# Side-chain swaps in a minibinder against an AcrR family regulator

A helical surface that mixes nonpolar side chains with charged and polar ones poses a chemical problem: a binder must cover the oily patches without stripping water from polar groups it cannot pair. Such a site, on an AcrR family DNA-binding transcriptional regulator, was the target of an 86-residue minibinder.

Target sequence: MSEIVGLANVPRAASSRFAAIGKLGCPVSTVTRRGAGREAAICQAVVELLNETSYESVTMDAVAARAKASKATIYRRWSNKNDLVVDALRRVFEGMDDVLIDTGSLRDDIVARMQRQLQDPVLLSANTAALKSLVYAASDDEAFAASLRETLRDAQFAALQGLLDRAFRRGEVRRPVDAALVFEVAQAQFCARTGVDAKCVDAGYVQHLVDDVLMPVIRHAGAIPTS

Starting binder: MSAEEELRRLLEELERSGEADPEIVERMLRVMMGADFDEISDDLFIRAVRFLVEHGLPQQANIVVVDHFFEVWEYLLYGRRRRRRR

Predicted structure:
């Protein structure tokens, strides 16, 4: 029985440069749009365009056309494309915690999240290219680069913090756990695995990392003294 | 020779033969792992990853892509380039 699970499971939005790495192209929720402002529609159009093309190809004209809004309406709220893109990304990340993965088990949720992000190398490489285009767009605009970096950092921690907070509210862990610590431990282990040891990150390694490193840290972590 | 030129040459040789010659693949992986994330164009990197997957080398694709991804994230999160000669 042969099965190429990682290659066969690419979502229909898999052509999206952002789809696998945290739902940057999060689906439009008709519930969240009831009475929602024109601003939410405009931000969603930005995310859709970023998922379809490069940052440089996203224009205020293209956003206006996609969102079915006038450019005057858009400029009333956002002074330029960079401000709009940062705000659009912030809204996507603020909406992610309730949608993706909630099995009732913190361990299973972390494993599933990591495996989803890592299951398709071609898709992951495309999503990485999309992130790089934002880096390049920010290279001559330090204020934009700082805003983008802050937004992406906040989003990374917010999603993981949501999983941890739900596990605490369920009584699965005895105290609140800082997502930044968990993320930093995981990132260090992935970097060592691929960059130093030149070994792949497969499903077995993800389970090992979660069971033998992350969960022990999470279950016994407390407030880490600032020093 | 730049990392872009070397990767292109190695990948084109593999594409012409249609076979994943282990020695050439190993050299290609070393170039991809050794380059800073901005030394190789996105189109060429993705083309190399696609070749690896299509020729039954998904583990090798995983290694280079995951390493590349975290290099970019490290720069995005901390403003830090990994680039070190070892």
């Amino acid at each position: 029985m042969s099965e190429i699970v990682g290659l066969a499971n690419v979502p229909r939005a898999a052509s999206s440069r952002f789809a696998a790495i945290g739902k940057l192209g999060c689906p439009v929720s008709t519930v969240t749009r009831r009475g929602a402002g024109r601003e939410a529609a405009i931000c969603q159009a930005v995310v859709e365009l970023l998922n379809e093309t490069s940052y440089e190809s996203v224009t205020m004209d293209a956003v206006a056309a996609r969102a079915k809004a006038s450019k005057a309406t858009i400029y009333r709220r956002w002074s330029n494309k960079n401000d709009l893109v940062v705000d659009a990304l912030r809204r996507v990340f603020e909406g992610m915690d309730d949608v993706l993965i909630d099995t009732g088990s913190l361990r299973d949720d972390i494993v599933a999240r990591m495996q989803r992000q890592l299951q398709d190398p071609v898709l992951l490489s495309a999503n990485t290219a999309a992130l790089k285009s934002l880096v390049y767009a920010a290279s001559d605009d330090e204020a934009f680069a700082a805003s983008l970096r802050e937004t992406l950092r906040d989003a990374q921690f917010a999603a993981l913090q949501g999983l941890l907070d739900r596990a605490f509210r369920r009584g699965e862990v005895r105290r609140p756990v800082d997502a930044a610590l968990v993320f930093e431990v995981a990132q260090a282990q992935f970097c060592a695995r691929t960059g130093v040891d030149a070994k792949c990150v497969d499903a077995g390694y993800v389970q090992h990392l979660v069971d033998d490193v992350l969960m022990p840290v999470i279950r016994h972590a407390g407030a880490i003294p600032t020093s | 020779m730049s990392a872009e030129e070397e990767l292109r040459r190695l990948l084109e040789e593999l594409e012409r033969s249609g076979e994943a010659d282990p020695e050439i693949v190993e050299r290609m992986l070393r170039v991809m792992m050794g380059a800073d994330f901005d030394e190789i164009s996105d189109d060429l990197f993705i083309r190399a990853v696609r070749f690896l997957v299509e020729h039954g080398l998904p583990q090798q694709a995983n290694i280079v892509v995951v390493d590349h991804f975290f290099e970019v994230w490290e720069y995005l999160l901390y403003g830090r380039r990994r680039r070190r000669r070892r």

Every structure and binding outcome here was computed, and none came from experiment. The starting binder met the target mainly through its third and fourth helices. Each variant was built on, and compared with, the best design so far, called the working design. All swaps were in the binder.

## Pro58Asn + Tyr75Phe

In the binder's fourth helix, Pro58 grazed target Pro121, and Tyr75 lay against target Val135. The variant scored above the starting binder and became the working design. Phe75 kept the Val135 contact, Asn58 had no steady partner, and the backbone of binder Ile40 gained a hydrogen bond to target Lys132. Dropping a hydroxyl beside a nonpolar valine may have helped, though either swap could have been responsible.

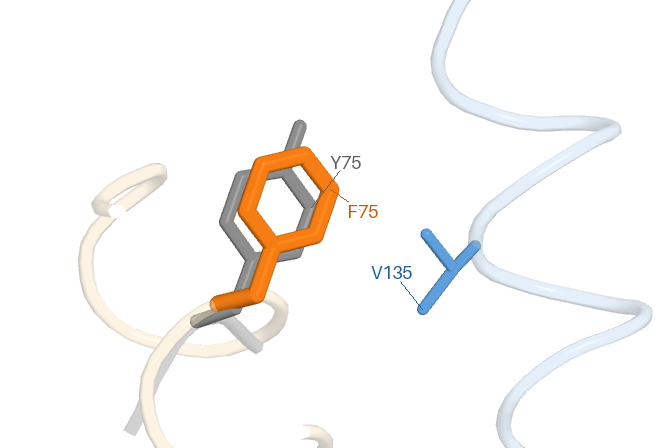
Tyr75Phe beside target Val135, with the old side chain gray, the new one orange and target residues blue. The close-ups each come from a single predicted structure, whose polar contacts are dashed; the text goes by what most predictions agree on, which may be fewer bonds.

## Phe75Tyr + Leu77Tyr

Phe75 rested on target Val135, and Leu77, near the end of the fourth helix, on target Arg153. The pair was predicted to impair binding severely. Tyr75 still met Val135 and Tyr77 added target Phe183, but binder Ile40 lost its bond to Lys132. The restored hydroxyl or the rigid ring at 77 may have fitted poorly.

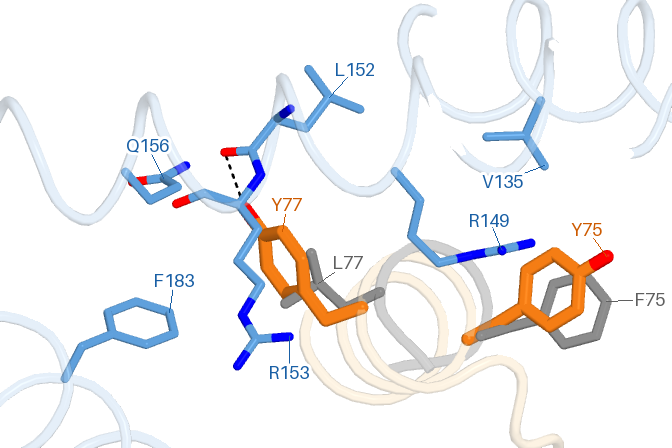
Leu77Tyr and Phe75Tyr with target Val135, Arg153 and Phe183.

## Val53Trp + Arg82Glu

Val53, in the third helix, covered target Pro121 and Val122, while Arg82 in the tail brushed target Cys191. This variant scored far below the working design. Trp53 reached the same partners as valine, Glu82 had no steady contact, and binder Leu76 lost its backbone hydrogen bond to target Arg149. The indole may have been too bulky, although the charge reversal could also have mattered.

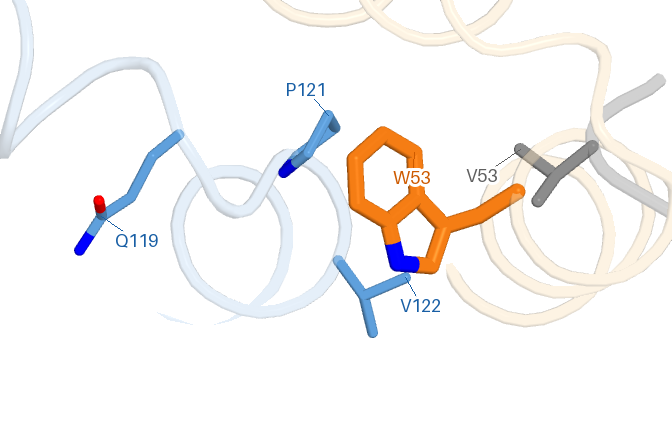
Val53Trp beside target Pro121 and Val122.

## Glu54Asp + Leu77Met

Glu54, in the third helix, had no steady target contact, and Leu77 leaned on target Arg153. The swaps were expected to enhance affinity, and both were carried forward. Met77 spanned target Arg149 and Arg153, while Asp54 stayed out of the interface. Flexible methionine plausibly suited the hydrocarbon stems of these arginines, but it was not tested alone.

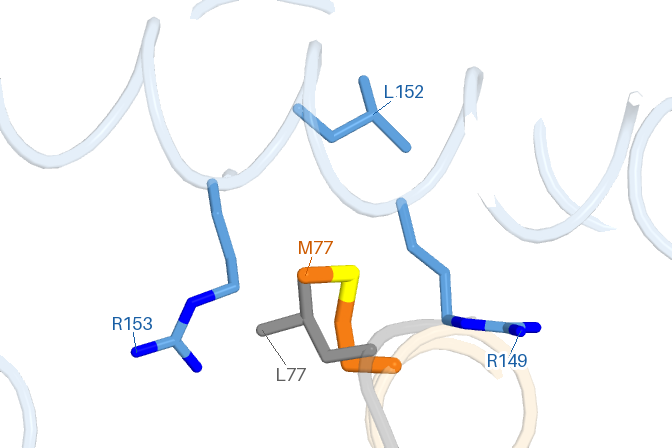
Leu77Met with target Arg149, Leu152 and Arg153.

## Asp38Gln + Phe70Leu

Loop residue Asp38 touched target Tyr136, and Phe70, midway along the fourth helix, sat against target Gln187, Phe190 and Cys191. The variant scored below the working design. Gln38 retained Tyr136, while Leu70 exchanged Gln187 for target Ile4. Leucine probably covered this patch less well than a flat aromatic ring.

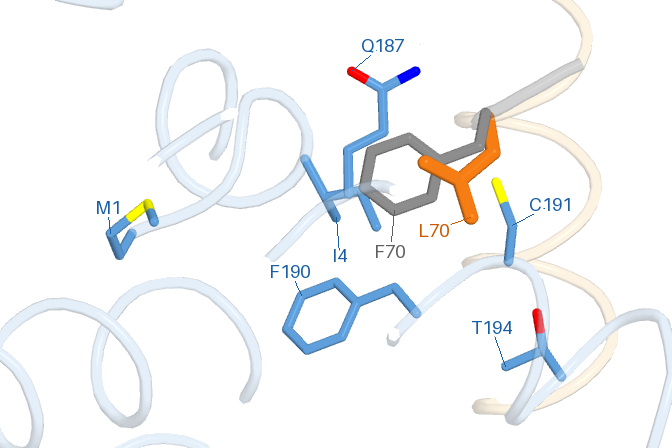
Phe70Leu among target Ile4, Gln187, Phe190 and Cys191.

## Phe45Leu + Val72Leu

Phe45, in the third helix, contacted target Ser125, and Val72, in the fourth, nestled against target Thr128, Leu131 and Lys132. A large reduction in affinity was expected. Leu45 hardly reached Ser125. Leu72 added target Val135, but binder His68 came away from Thr128. Crowding at 72 or lost packing at 45 could have outweighed the added contact.

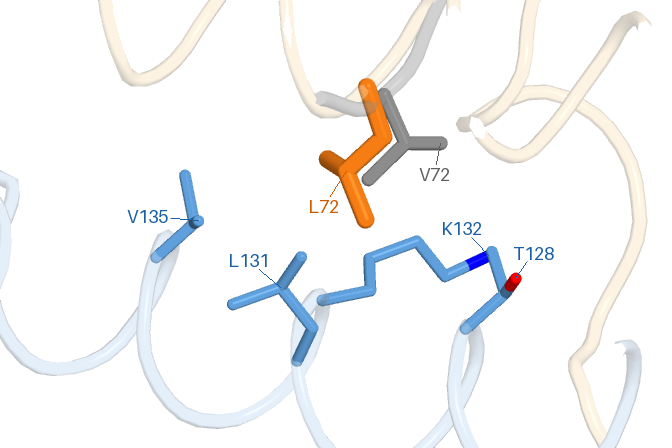
Val72Leu with target Thr128, Leu131, Lys132 and Val135.

## Asp43Leu + Ile46Val

Within the third helix, Asp43 had no steady partner, and Ile46 lay on target Ser125 and Ala126. The variant scored far below the working design. Its placement on the target was too uncertain for contacts to be read, so the cause remained unknown.

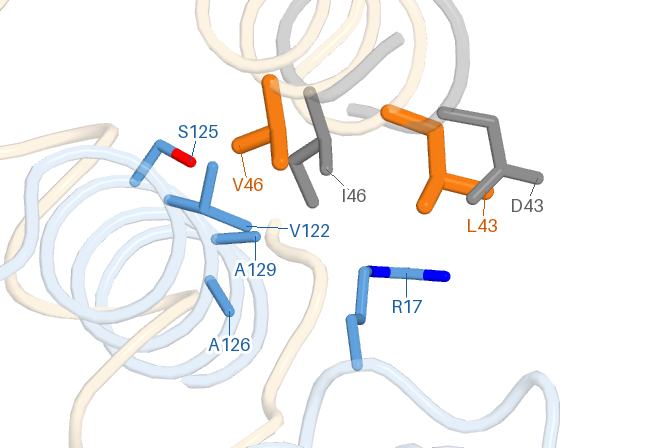
Ile46Val and Asp43Leu laid onto the earlier pose, near target Arg17, Ser125 and Ala126.

## Asp43Asn + Phe70Arg

Asp43 lay outside the interface, whereas Phe70 engaged target Gln187, Phe190 and Cys191. These swaps were predicted to impair binding. Asn43 found no partner, and Arg70 kept only Cys191. Together with the leucine result, this suggested that the patch preferred an aromatic ring to an aliphatic or charged chain.

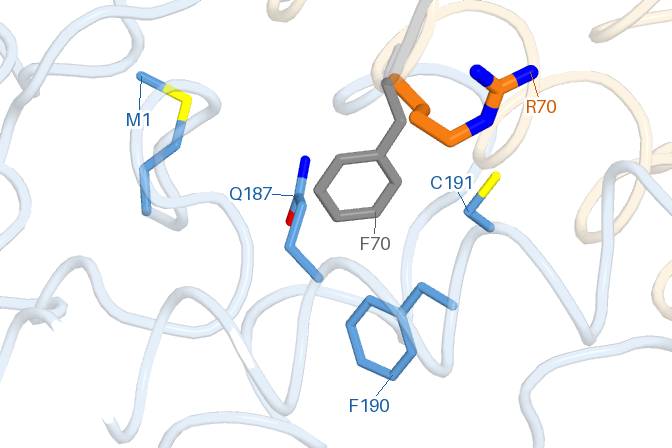
Phe70Arg beside target Gln187, Phe190 and Cys191.

## Asp42Glu + Glu74Ser

Asp42, in the third helix, touched target Ala129 and formed a salt bridge with target Lys132. Glu74, in the fourth, skimmed target Gln187 and Cys191. The variant scored below the working design. Glu42 preserved the bridge and Ser74 stayed marginal, but binder Phe45 and Ile46 lost target Ser125 and Ala126, respectively. The longer acid may have nudged the third helix away.

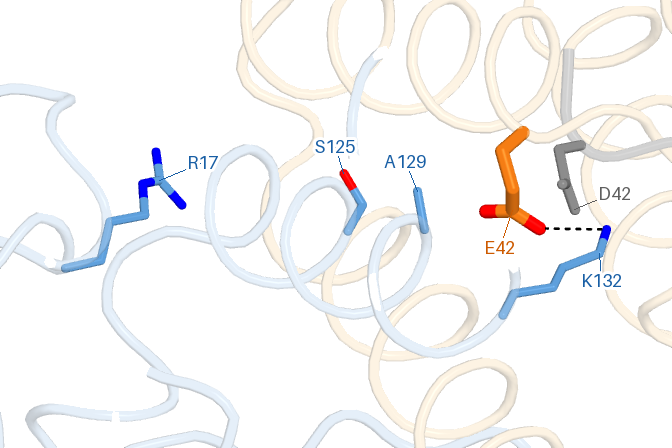
Asp42Glu with target Ser125, Ala129 and Lys132.

## Val65Gln + Glu74Ser

Val65, in the fourth helix, fitted against target Pro121, Leu124 and Ser125, while Glu74 made only glancing contacts. Affinity was expected to be sharply reduced. Gln65 gave up Pro121 and hydrogen-bonded to target Thr128 and the Leu124 backbone, and Ser74 bonded to target Gln187. These bonds apparently did not repay the cost of putting an amide in a largely nonpolar spot.

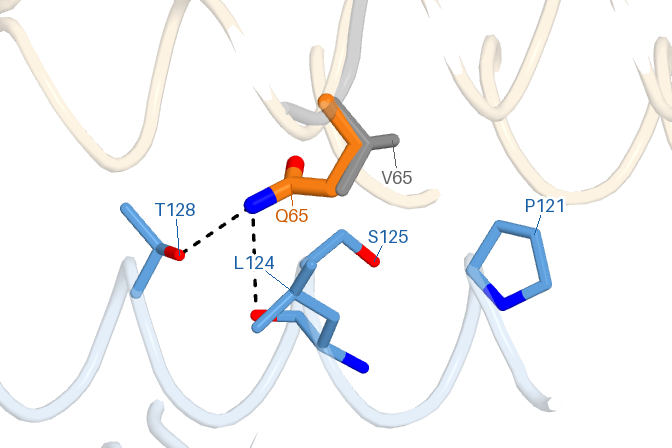
Val65Gln among target Pro121, Leu124, Ser125 and Thr128.

## Ile40Val + Asp42Met

Target Lys132 was held by both the backbone of loop residue Ile40 and the carboxylate of Asp42, which also touched target Ala129. The variant scored far below the working design. The binder adopted a different pose, in which neither new residue had a steady contact. Disturbing both links to the lysine may have loosened this edge of the interface.

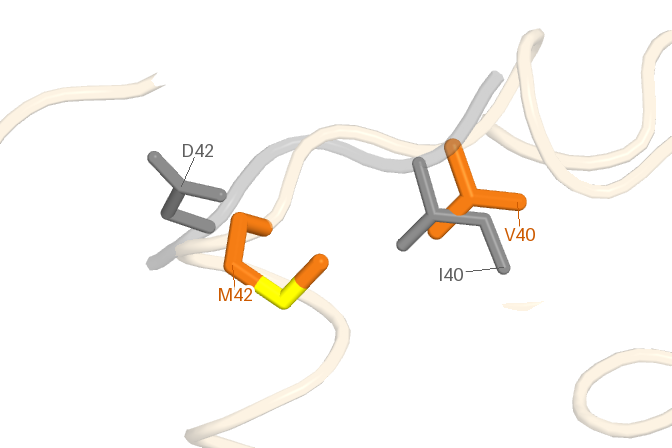
Asp42Met and Ile40Val, with the old binder laid onto the new pose and no target residue close enough to draw.

## Asp42Ser + Ile63Thr

Asp42 met target Ala129 and Lys132, and Ile63, in the fourth helix, lay along target Ala198, Lys199 and Cys200. The pair was predicted to improve binding and entered the working design. Ser42 kept Ala129 without the salt bridge. Thr63 contacted target Thr194 and Cys200 and hydrogen-bonded to the backbone of target Val201, which binder Asn62 released. Binder Asp38 also gained a bond to target Tyr136. A small hydroxyl side chain may have suited the target loop's accessible backbone, though neither swap was isolated.

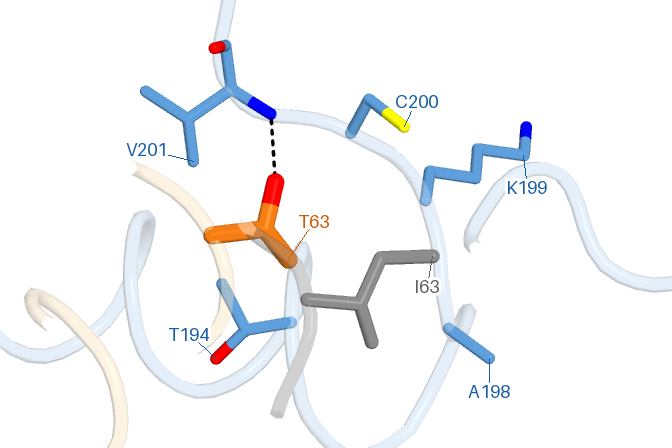
Ile63Thr with target Thr194, Cys200 and Val201.

## Ser42Asp + Gln60Glu

Ser42 touched target Ala129. Gln60, in the fourth helix, hydrogen-bonded to the backbone of target Gly6 and rested on target Leu7. The variant scored below the working design. Asp42 restored the Lys132 salt bridge, but Glu60 lost both partners. Unlike glutamine, glutamate cannot donate a side-chain hydrogen bond, which may explain its disengagement.

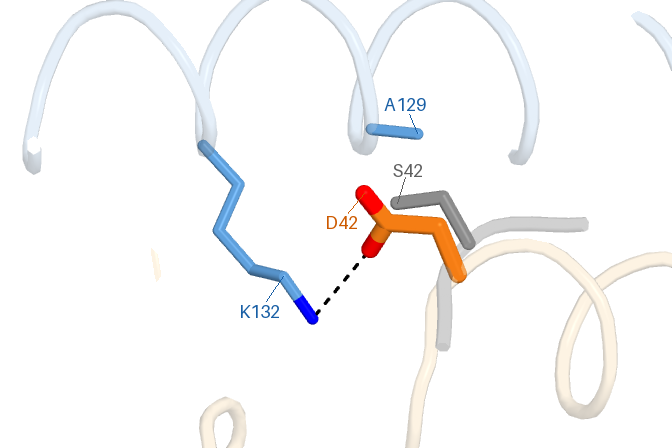
Ser42Asp beside target Ala129 and Lys132.

## Met33Gln + Asn62Asp

Met33, in the second helix, contacted target Thr194. Asn62, in the fourth, lay against target Leu118 and Pro121 and bonded to the Leu118 backbone. Binding was predicted to be greatly impaired. The pose changed, leaving Gln33 without a steady partner and Asp62 just grazing target Thr128 and Lys132. A carboxylate was probably a poor substitute for a neutral amide in these nonpolar surroundings, and losing methionine may have contributed.

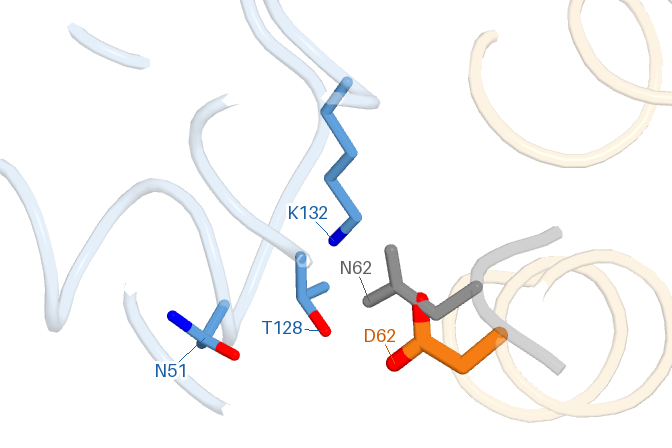
Asn62Asp near target Asn51, Thr128 and Lys132, with the old binder laid onto the new pose.

## Val49Tyr + Asn58Gln

Val49, in the third helix, sat on target Pro121 and Val122, and Asn58 brushed Pro121. The variant scored far below the working design. The pose shifted, Tyr49 met target Leu124 instead, and Gln58 had no steady contact. Binder Arg50 and Val53 also left the Pro121 and Val122 patch, suggesting that the large ring pushed their helix aside.

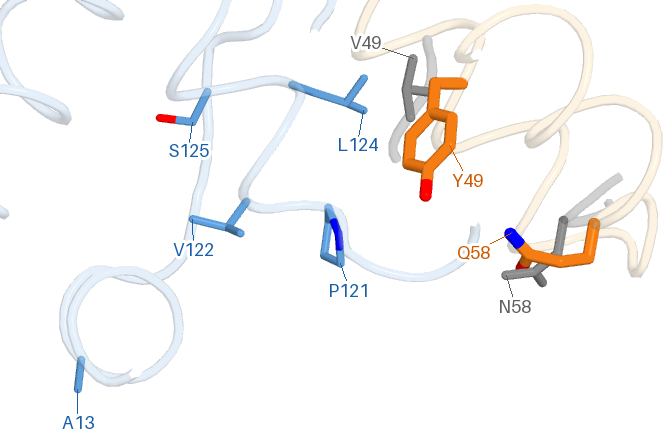
Val49Tyr and Asn58Gln near target Pro121, Val122 and Leu124.

## Pro22Ala + Ser42Glu

Pro22, in the second helix, rested on target Leu7, and Ser42 on target Ala129. The swaps were expected to reduce affinity. Ala22 lost Leu7, while Glu42 formed a salt bridge with target Lys132. The bridge, possibly weakened by surrounding water, seemed not to compensate for the lost nonpolar contact.

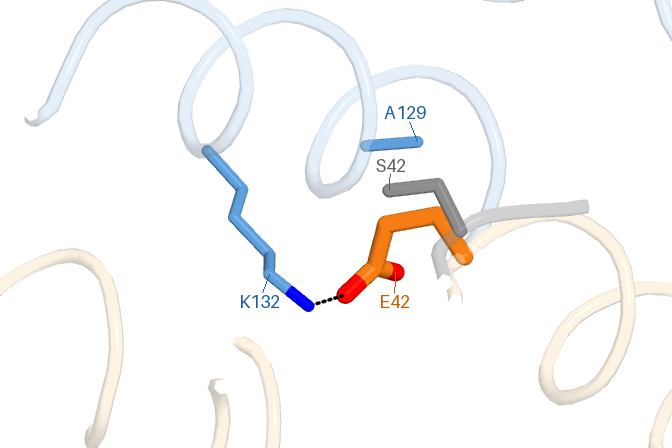
Ser42Glu with target Ala129 and Lys132.

## Val72Asp + Met77Ser

Val72 contacted target Thr128, Leu131 and Lys132, and Met77 covered target Arg149 and Arg153. This variant scored far below the working design. In a shifted pose, Asp72 paired with Lys132 but lost Leu131, and Ser77 retained only Arg153. Binder Phe37 and Ile40 lost their backbone bonds to Lys132. The acid may have drawn the lysine away while sacrificing nonpolar packing.

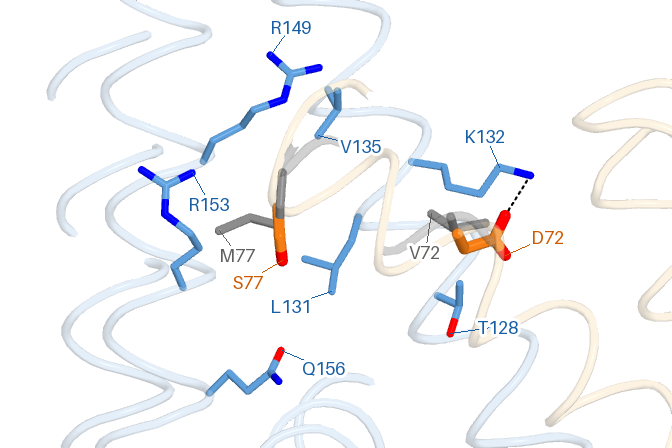
Val72Asp and Met77Ser with target Leu131, Lys132, Arg149 and Arg153.

## Glu26Val + Val72Asp

Glu26, in the second helix, lightly touched target Met1, while Val72 occupied its site by target Thr128, Leu131 and Lys132. A large impairment of binding was predicted. Val26 reached target Val5, but Asp72 kept only Thr128. Both Asp72 variants thus fared badly, with or without a salt bridge, suggesting that charge was unwelcome beside Leu131.

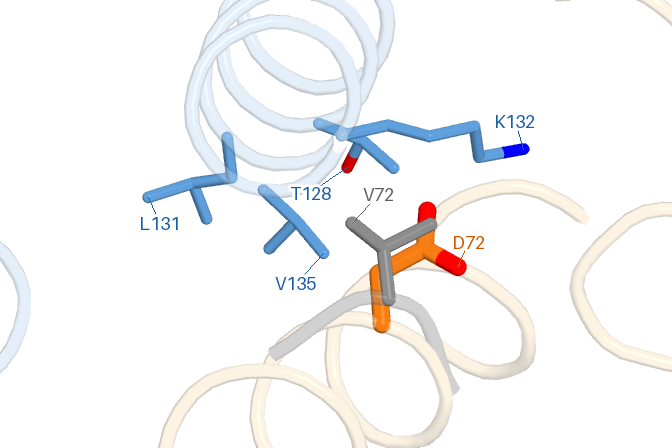
Val72Asp among target Thr128, Leu131, Lys132 and Val135.

## The resulting design

The best design carried Asp42Ser + Glu54Asp + Pro58Asn + Ile63Thr + Tyr75Phe + Leu77Met. It scored far above the starting binder, and its interface was predicted with confidence.

Final binder: MSAEEELRRLLEELERSGEADPEIVERMLRVMMGADFDEISSDLFIRAVRFLVDHGLNQQANTVVVDHFFEVWEFLMYGRRRRRRR

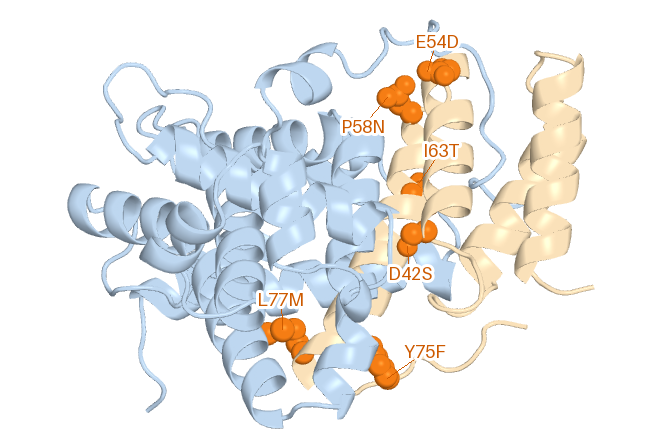
The final complex, with the target pale blue, the binder pale orange and the side chains that differ from the start as orange spheres.

## What the predictions favored

Because swaps came in pairs, these preferences remained inferences. The predictions favored compact nonpolar side chains along the target helix running from Pro121 to Val135: binder Val49 and Val53 on Pro121 and Val122, Ile46 on Ser125 and Ala126, Val65 on Leu124, and Val72 on Leu131. They favored phenylalanine at binder position 70 against target Phe190 and at 75 against target Val135, and methionine at 77 across target Arg149 and Arg153. Binder Trp73, never varied, contacted target Phe93, Leu152 and Phe183.

Where the binder met target backbone, neutral polar side chains were favored: Gln60 at target Gly6, Asn62 at target Leu118 and Thr63 at target Val201. Target Lys132 was held by the backbone of binder Phe37 and Ile40, and serine at 42 sufficed without a salt bridge.

The predictions argued against extra bulk at binder positions 49, 53 and 72, polar groups at 65 and 72, acids at 60 and 62, and loss of the ring at 70. New hydrogen bonds and salt bridges did not rescue variants that gave up close nonpolar packing.